# Substitutions in a minibinder against a VRR-NUC domain-containing protein

The target is a VRR-NUC domain-containing protein from Sphingomonadaceae.

Target sequence: MSEIAIQTRFRARVKMLCPAVSVVAIPNAGKRTRGAAAQVKREGLSAGFPDVMCLWSHGNDPANVEPRIAFIEFKATKGRMSENQSEWFERLARNGFDVSVQRDANEAIAWLRALGAPFLMMEAA

Starting binder sequence: PDYAEIIADMADDMADIWEENKDESVEVVQDKLHDAVVEKYGDKLSPEQLAYAKFLIKVFFDEIEQ

Computed backbone of the complex, before any changes:
């Protein structure tokens, strides 16, 4: 399954199973033309940054919510991390952010559940 | 439990229909999806659950068209 197909399935599942989680695409300086790449660098976009960030709030009390953020890099089943992607992954992890590489939409959702995202509960196998 | 499984299946149908119809307008894709949801899930959800699912589908496609 292609990287974009995995991300599309993930976004659809999050929207339907946990609409409280915002999934935001992060533009990066990836495969752009030479002129577009120069403009992208002036705007501060970086090659290899994760594809999406996921945002939600933990807590049922409006006066006492804990903001949450997680980063996901999607890869095709046999896709490899680039040097820039590995560097960003390590940088984010070292600074205490939740970051993962995901090759399957269900595994990405399981990871968000483990972080406390309030998905609709499915019966455990 | 059955509700969460139904919603997960519906989300997969949404992704599949969107991928199969990339060249169509969002309106056409939403119409196809609404028809499929009613036919496949109309007997499995309460009217309120079905209305909410249709709302989430609309929000999903509105966010894509930004």
């Amino acid at each position: 399954m292609s990287e974009i197909a995995i991300q599309t399935r993930f976004r659809a599942r999050v929207k339907m199973l946990c609409p409280a989680v915002s999934v935001v695409a992060i533009p990066n300086a990836g495969k752009r033309t030479r002129g577009a790449a120069a403009q992208v660098k002036r705007e501060g976009l970086s090659a290899g940054f994760p594809d999406v960030m996921c945002l939600w709030s933990h807590g049922n009390d409006p006066a006492n919510v804990e903001p949450r953020i997680a980063f996901i890099e999607f890869k095709a089943t046999k896709g490899r991390m680039s040097e820039n992607q590995s560097e960003w992954f390590e940088r984010l992890a070292r600074n205490g952010f939740d970051v993962s590489v995901q090759r399957d939409a269900n595994e990405a959702i399981a990871w968000l559940r483990a972080l406390g995202a309030p998905f609709l509960m499915m019966e455990a196998a | 439990p059955d509700y969460a499984e139904i919603i997960a299946d519906m989300a997969d149908d949404m992704a599949d229909i969107w991928e199969e119809n990339k060249d169509e307008s969002v309106e056409v894709v939403q119409d196809k999806l609404h028809d499929a949801v009613v036919e496949k899930y109309g007997d499995k959800l309460s009217p309120e659950q079905l209305a909410y699912a249709k709302f989430l589908i609309k929000v999903f496609f509105d966010e894509i068209e930004q």

All structures and changes in binding described here come from computation, and none has been measured.

Design 1. Relative to the starting binder, which is the first working design, Trp18Asn is predicted to strongly disfavor complex formation. Trp18, in the binder's first helix, rests against target Thr8, whereas the variant cannot be placed reliably on the target. Asparagine is small, polar and a poor helix former, so it may deprive both the interface and the binder's own fold of support. Trp18 stays.

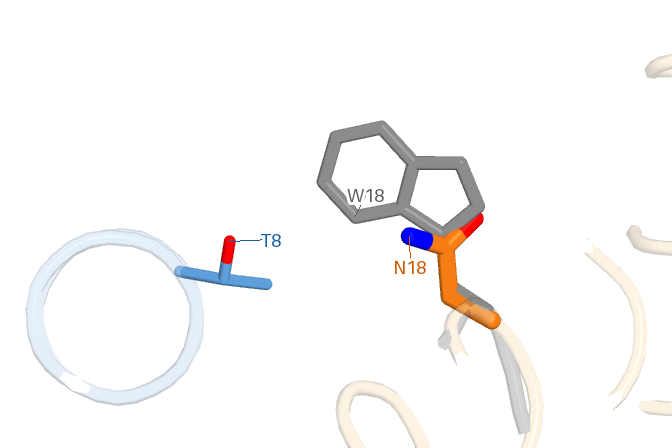
Trp18Asn near target Thr8, with the variant overlaid on the earlier pose, the old side chain in gray, the new one in orange and the target in blue. These views use one predicted model apiece and draw its polar contacts as dashes; the description keeps to bonds found in a majority of the models.

Design 2. For Ala11Phe, the computed change in binding is a large decrease. Binder Ala11 lies in the middle of the first helix, against target Ala12, Arg13 and Met16. With phenylalanine, no convincing complex emerges. A methyl group lets two helices approach closely, and an aromatic ring probably holds them apart. Alanine is retained.

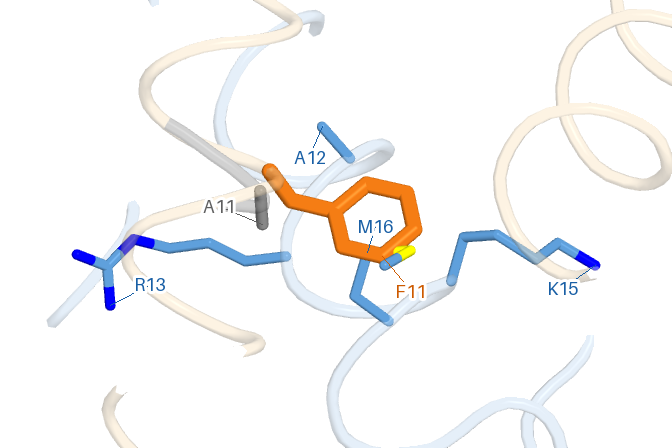
Ala11Phe overlaid on the earlier pose, with target Ala12, Arg13, Lys15 and Met16.

Design 3. Under Asp16Trp, predicted binding is much worse. Asp16, also in the binder's first helix, forms a salt bridge with target Arg9, while the variant has no well-defined bound position. Tryptophan removes the charge and puts a large, rigid ring at a polar site, and its bulk may be hard to accommodate. The substitution is dropped.

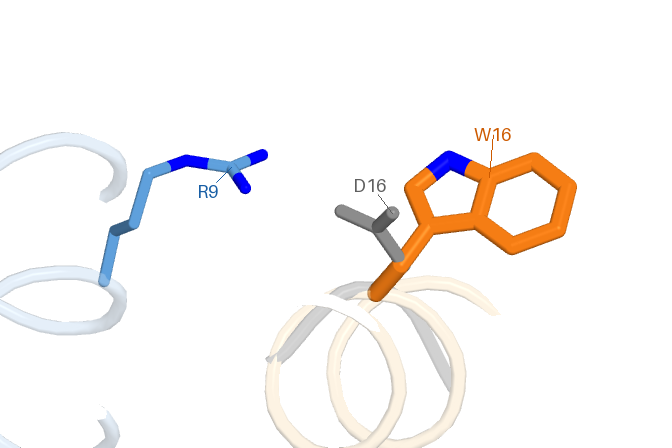
Asp16Trp overlaid on the earlier pose, beside target Arg9.

Design 4. After Ile7Met, modelled binding is greatly improved. Ile7 in the binder's first helix meets a hydrophobic patch made of target Met16, Leu17 and Leu120. Methionine keeps Met16 and Leu120 but gives up Leu17, so the contacts alone do not explain the gain. Its flexible, unbranched chain may fit the patch with less strain, and it generally suits a helix better than the β-branched isoleucine. This variant becomes the working design.

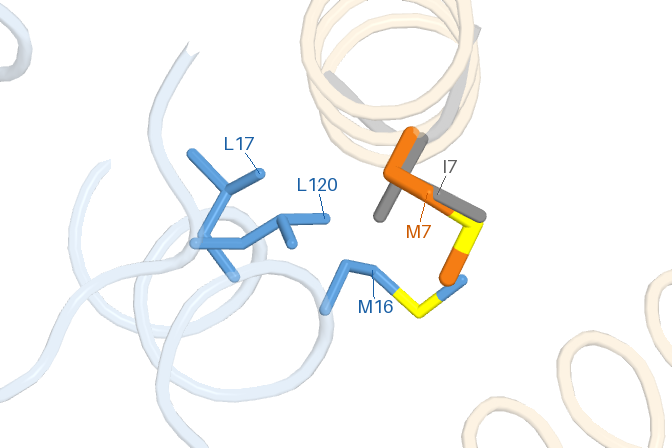
Ile7Met with target Met16, Leu17 and Leu120.

Design 5. The His34Asn variant is expected to bind about as well as the working design. Position 34 is in the binder's second helix, where neither residue makes a lasting contact with the target. Elsewhere, binder Ile57 loses touch with target Met16 at no evident cost. A polar exchange away from the interface seems to matter little, and His34 is kept.

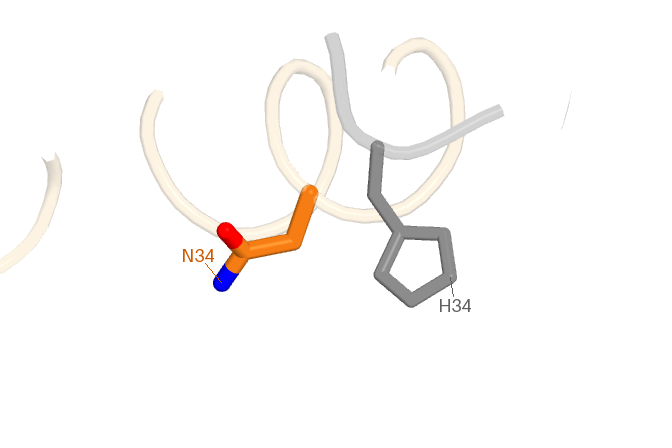
His34Asn, with no target residue near enough to be drawn.

Design 6. The predicted effect of Ala4Pro on binding is neutral. Near the start of the binder's first helix, Ala4 contacts Leu120 and Met122 in a target loop. Proline holds on to Leu120 and exchanges Met122 for Met121. It is probably tolerated because the first turn of a helix does not need the backbone amide hydrogen that proline lacks. The working design is unchanged.

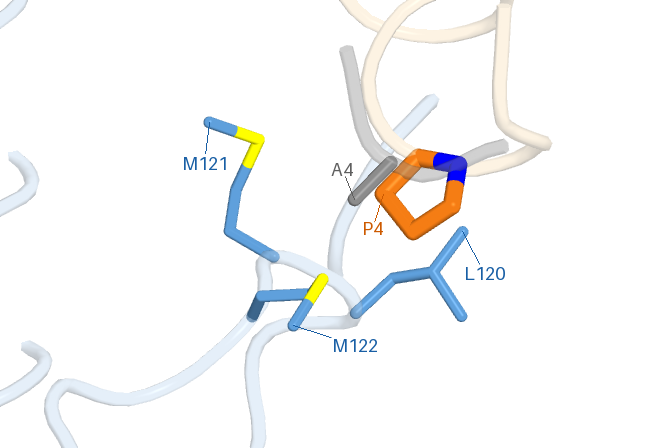
Ala4Pro with target Leu120, Met121 and Met122.

Design 7. Relative to the working design, Ala11Gln is predicted to make complex formation far less favorable. The close fit of binder Ala11 against target Ala12, Arg13 and Met16 gives way to an uncertain binding arrangement. Since a flexible polar side chain fares as poorly as an aromatic one, the likely constraint is space. Alanine again stays.

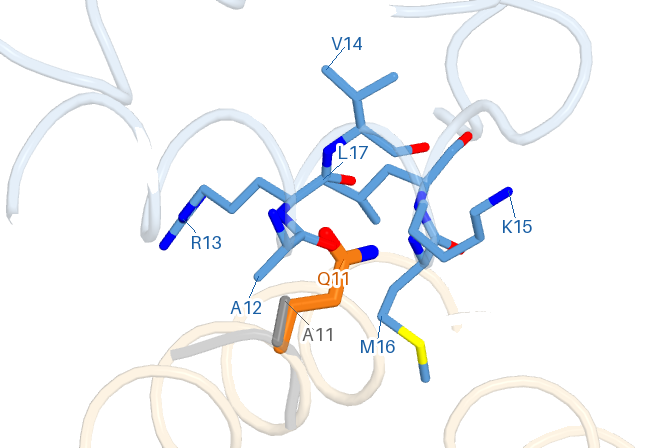
Ala11Gln overlaid on the earlier pose, with target residues Ala12 through Leu17.

Design 8. For Pro1Met, the computed change in binding is negligible. Neither residue at the binder's N-terminus engages the target steadily. Binder Asp2 gains a hydrogen bond to the backbone of target Glu123, but also comes close to that residue's negative charge, and binder Ala15 loses contact with target Arg9. These shifts may offset one another, and the substitution is not adopted.

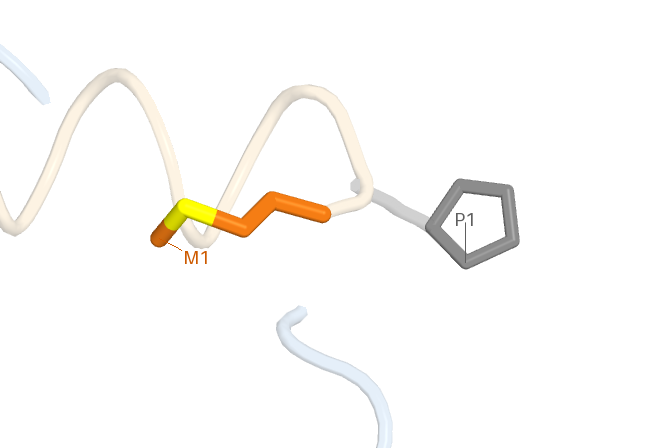
Pro1Met, with the earlier binder overlaid on the new pose and no target residue close enough to show.

Design 9. Under Glu5Tyr, predicted binding is essentially unaffected. Glu5, early in the binder's first helix, only grazes target Met122. Tyrosine lies against Met122 and Glu123 and forms a hydrogen bond with the backbone of Glu123. These residues are near the end of the target chain, which may be too mobile to repay the added contact. Glu5 is retained.

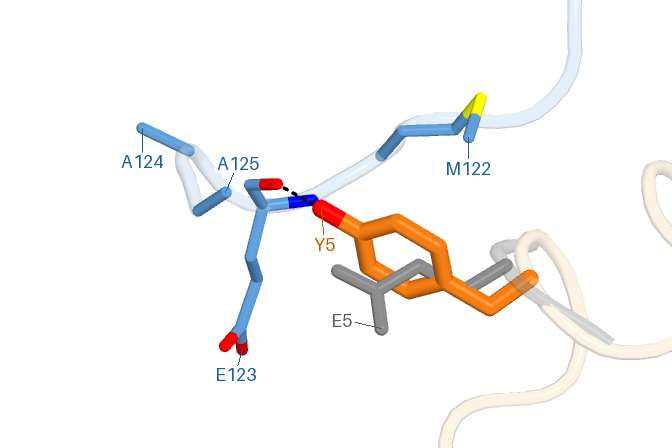
Glu5Tyr with target Met122, Glu123, Ala124 and Ala125.

Design 10. After Asp12Ile, modelled binding is sharply reduced. Asp12 in the binder's first helix makes salt bridges with target Arg9 and Arg13, and the variant finds no dependable position on the target. Isoleucine cannot balance the arginines' charge and places a branched hydrocarbon beside them, which plausibly accounts for the loss. The aspartate stays.

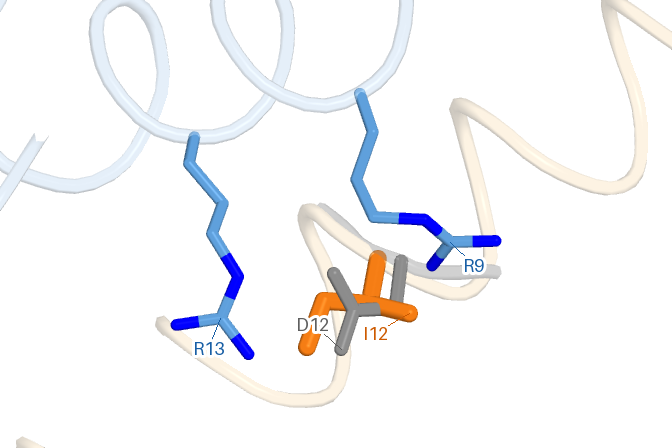
Asp12Ile overlaid on the earlier pose, with target Arg9 and Arg13.

Design 11. The Met14Val variant is expected to be about as able to bind as the working design. Met14 in the binder's first helix touches target Ala12 and Met16, whereas the shorter valine reaches only Ala12. The lost contact appears dispensable, perhaps because binder Met7, Met10 and Ala11 also cover target Met16. Valine is not carried forward.

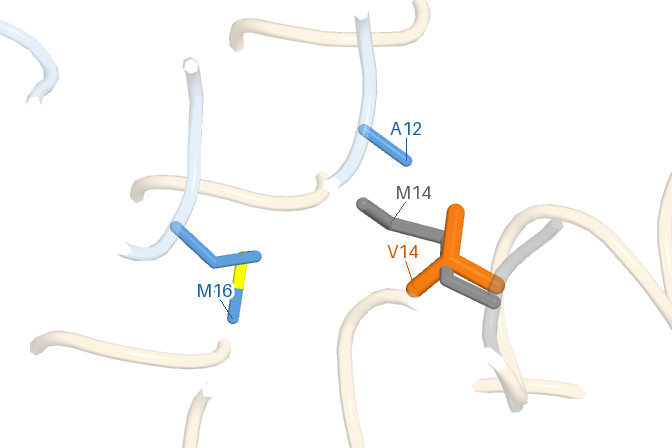
Met14Val with target Ala12 and Met16.

Design 12. The predicted effect of Met14Leu is neutral for binding. Like valine, leucine preserves the contact with target Ala12 and loses the one with target Met16. The position seems to accept aliphatic side chains of several shapes, and the working design keeps its methionine.

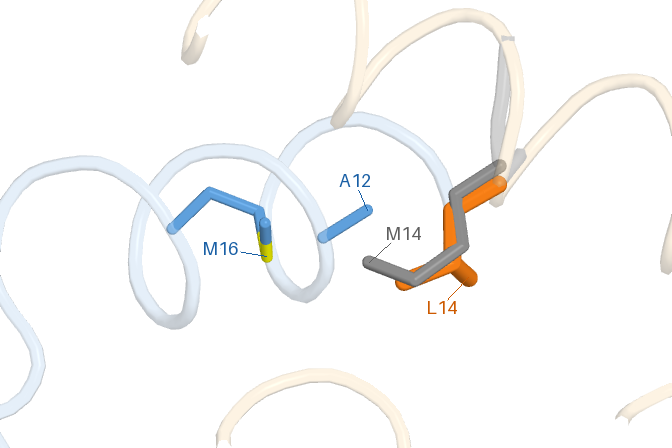
Met14Leu with target Ala12 and Met16.

Design 13. Relative to the working design, Asp16Pro is predicted to disfavor the complex by a wide margin. Where aspartate pairs with target Arg9, the proline variant yields no trustworthy bound structure. This far into a helix, proline interrupts backbone hydrogen bonding and tends to introduce a kink, which could displace the neighboring interface residues. The substitution is discarded.

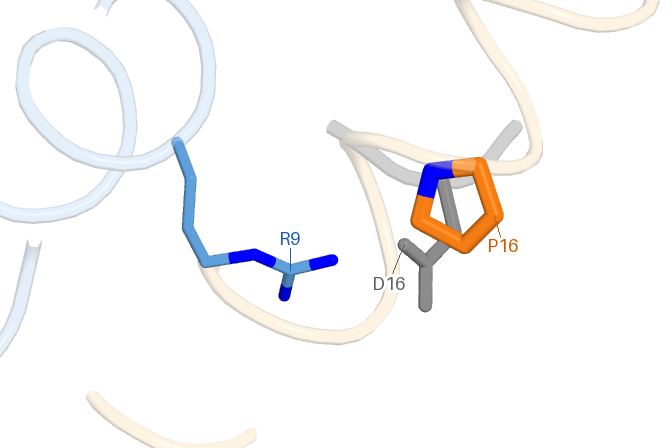
Asp16Pro overlaid on the earlier pose, beside target Arg9.

Design 14. For Asp16Glu, the computed binding shows no appreciable change. The longer glutamate does not maintain the salt bridge to target Arg9 or any other steady contact, although binder Glu19 now touches target Ala5. That salt bridge therefore appears replaceable. The losses with tryptophan and proline may instead reflect bulk, helix distortion or removal of negative charge from an arginine-rich region. Asp16 remains.

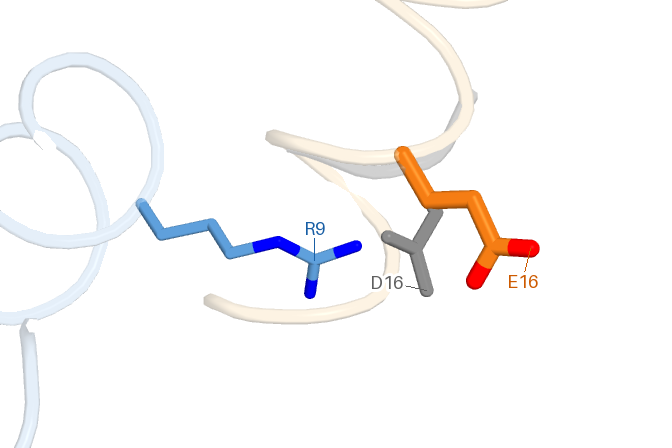
Asp16Glu beside target Arg9.

Design 15. Under Leu56Ile, predicted binding is far worse. Leu56, in the binder's third helix, fits against target Lys15, Met16 and Pro19, where a target helix runs into a loop. Isoleucine keeps Lys15 and Met16 but no longer reaches Pro19. The two side chains are isomers, so shape is the likely cause: branching nearer the backbone redistributes the bulk and may also disturb the binder's helix. Leucine is retained.

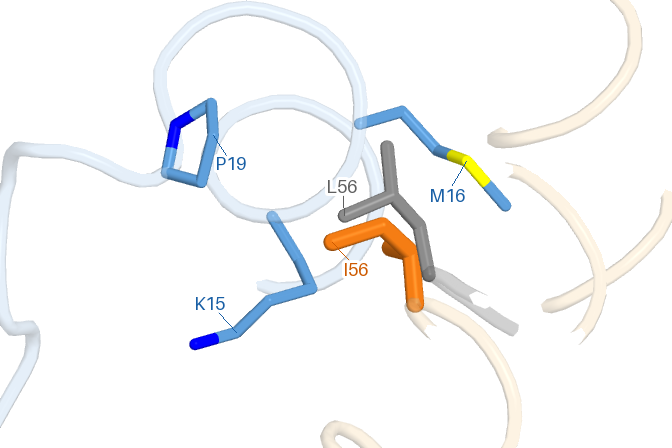
Leu56Ile with target Lys15, Met16 and Pro19.

Design 16. After Glu63Gln, modelled binding is about the same. Glu63, near the end of the binder's third helix, forms a salt bridge with target Lys15, and glutamine replaces it with a hydrogen bond to the same lysine. A neutral acceptor seems sufficient, perhaps because water weakens charge pairing at the edge of an interface. The working design keeps Glu63.

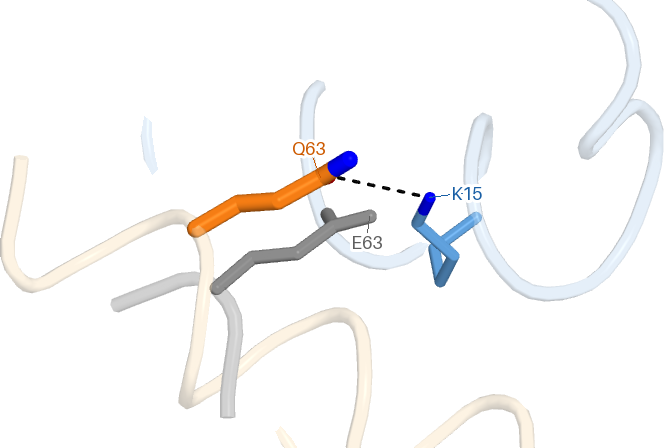
Glu63Gln beside target Lys15.

Design 17. The Tyr3Asp variant is expected to be much less able to bind. Tyr3, at the start of the binder's first helix, lies against target Leu120, but with aspartate the bound arrangement cannot be predicted with confidence. A short, charged side chain is a poor partner for leucine, and the loss of the ring's nonpolar surface probably loosens this end of the interface. Tyrosine stays.

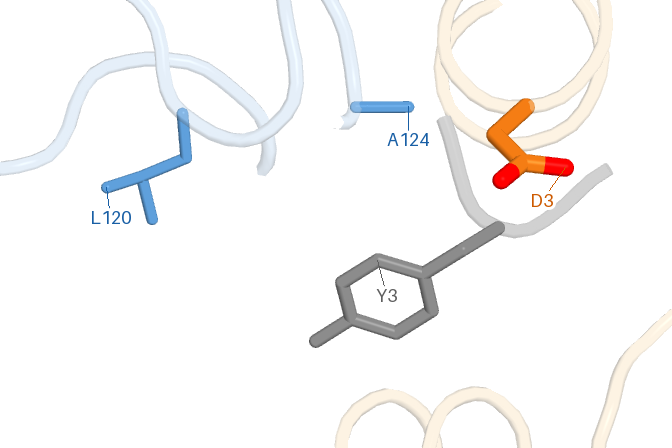
Tyr3Asp overlaid on the earlier pose, with target Leu120 and Ala124.

Design 18. The predicted effect of Ala4Leu is neither favorable nor unfavorable for binding. Binder Ala4 touches target Leu120 and Met122, while leucine touches Leu120 and Leu17. As with proline, the Leu120 contact persists and the other partner changes. The site seems to have room for a larger nonpolar group without rewarding it, and alanine is kept.

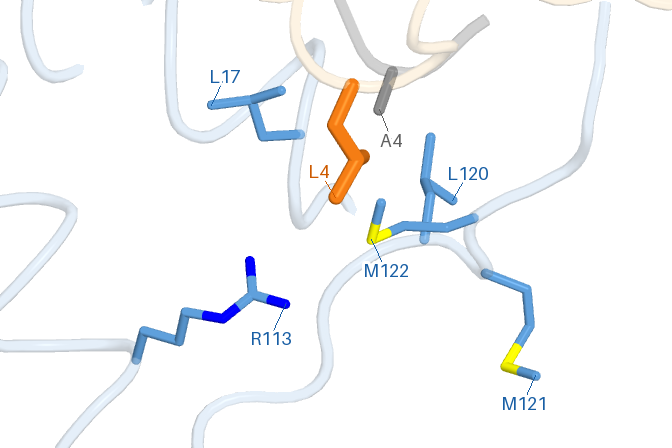
Ala4Leu with target Leu17, Arg113, Leu120, Met121 and Met122.

Design 19. Relative to the working design, Glu19Leu is predicted to favor complex formation. Glu19, toward the end of the binder's first helix, has no persistent partner on the target. Leucine settles against target Ala5 and Thr8, while binder Trp18 loses its contact with Thr8. The methyl groups of these target residues probably suit leucine better than a carboxylate, extending the nonpolar interface along the helix. The substitution is carried forward.

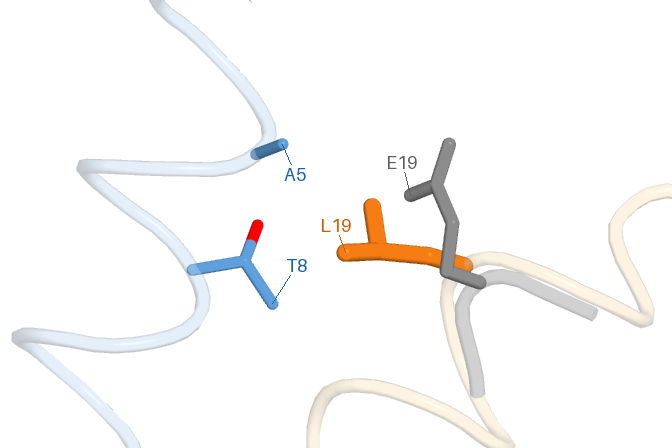
Glu19Leu with target Ala5 and Thr8.

The best design overall is Ile7Met/Glu19Leu. It is predicted to bind far better than the starting binder, and its interface is modelled with confidence.

Final binder sequence: PDYAEIMADMADDMADIWLENKDESVEVVQDKLHDAVVEKYGDKLSPEQLAYAKFLIKVFFDEIEQ

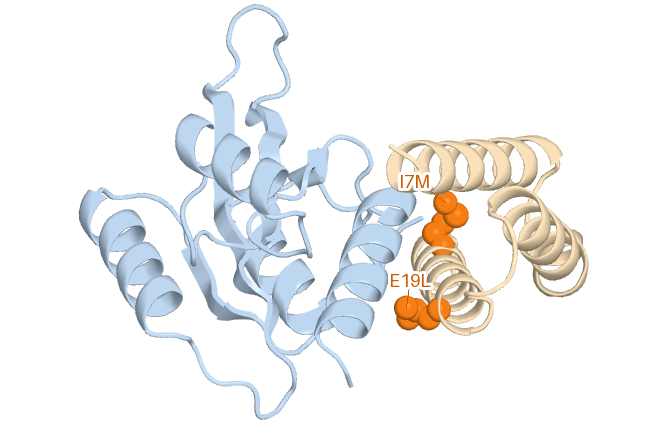
The whole final complex, with the target in pale blue, the binder in pale orange and the substituted side chains, Met7 and Leu19, as orange spheres.

Taken together, the predictions favor a binder that lays its first and third helices against the target's N-terminal helix and the adjoining patch around Leu120. At the center, they favor a very small side chain at binder position 11, facing target Ala12, Arg13 and Met16. Around it they favor nonpolar residues of particular shapes: methionine at 7 against target Met16 and Leu120, tyrosine at 3 against Leu120, leucine at 19 against Ala5 and Thr8, and leucine at 56 reaching Pro19. Trp18 is worth keeping even though it no longer contacts target Thr8, possibly because it supports the fold. Binder Ala8, Met10, Ala15, Ile57, Val59 and Phe60 also line the interface, but their preferences are untested.

Among the polar contacts, the predictions favor aspartate at binder position 12, which pairs with target Arg13 in the final model. Either acidic residue serves at 16, and either glutamate or glutamine at 63, opposite target Lys15. Binder positions 1, 4, 5, 14 and 34 tolerate the substitutions tried without a predicted gain, even where new contacts form. The changes to avoid are added bulk at 11, a hydrocarbon in place of the acid at 12, tryptophan or proline at 16, β-branching at 56, and small polar replacements for the aromatic rings at 3 and 18.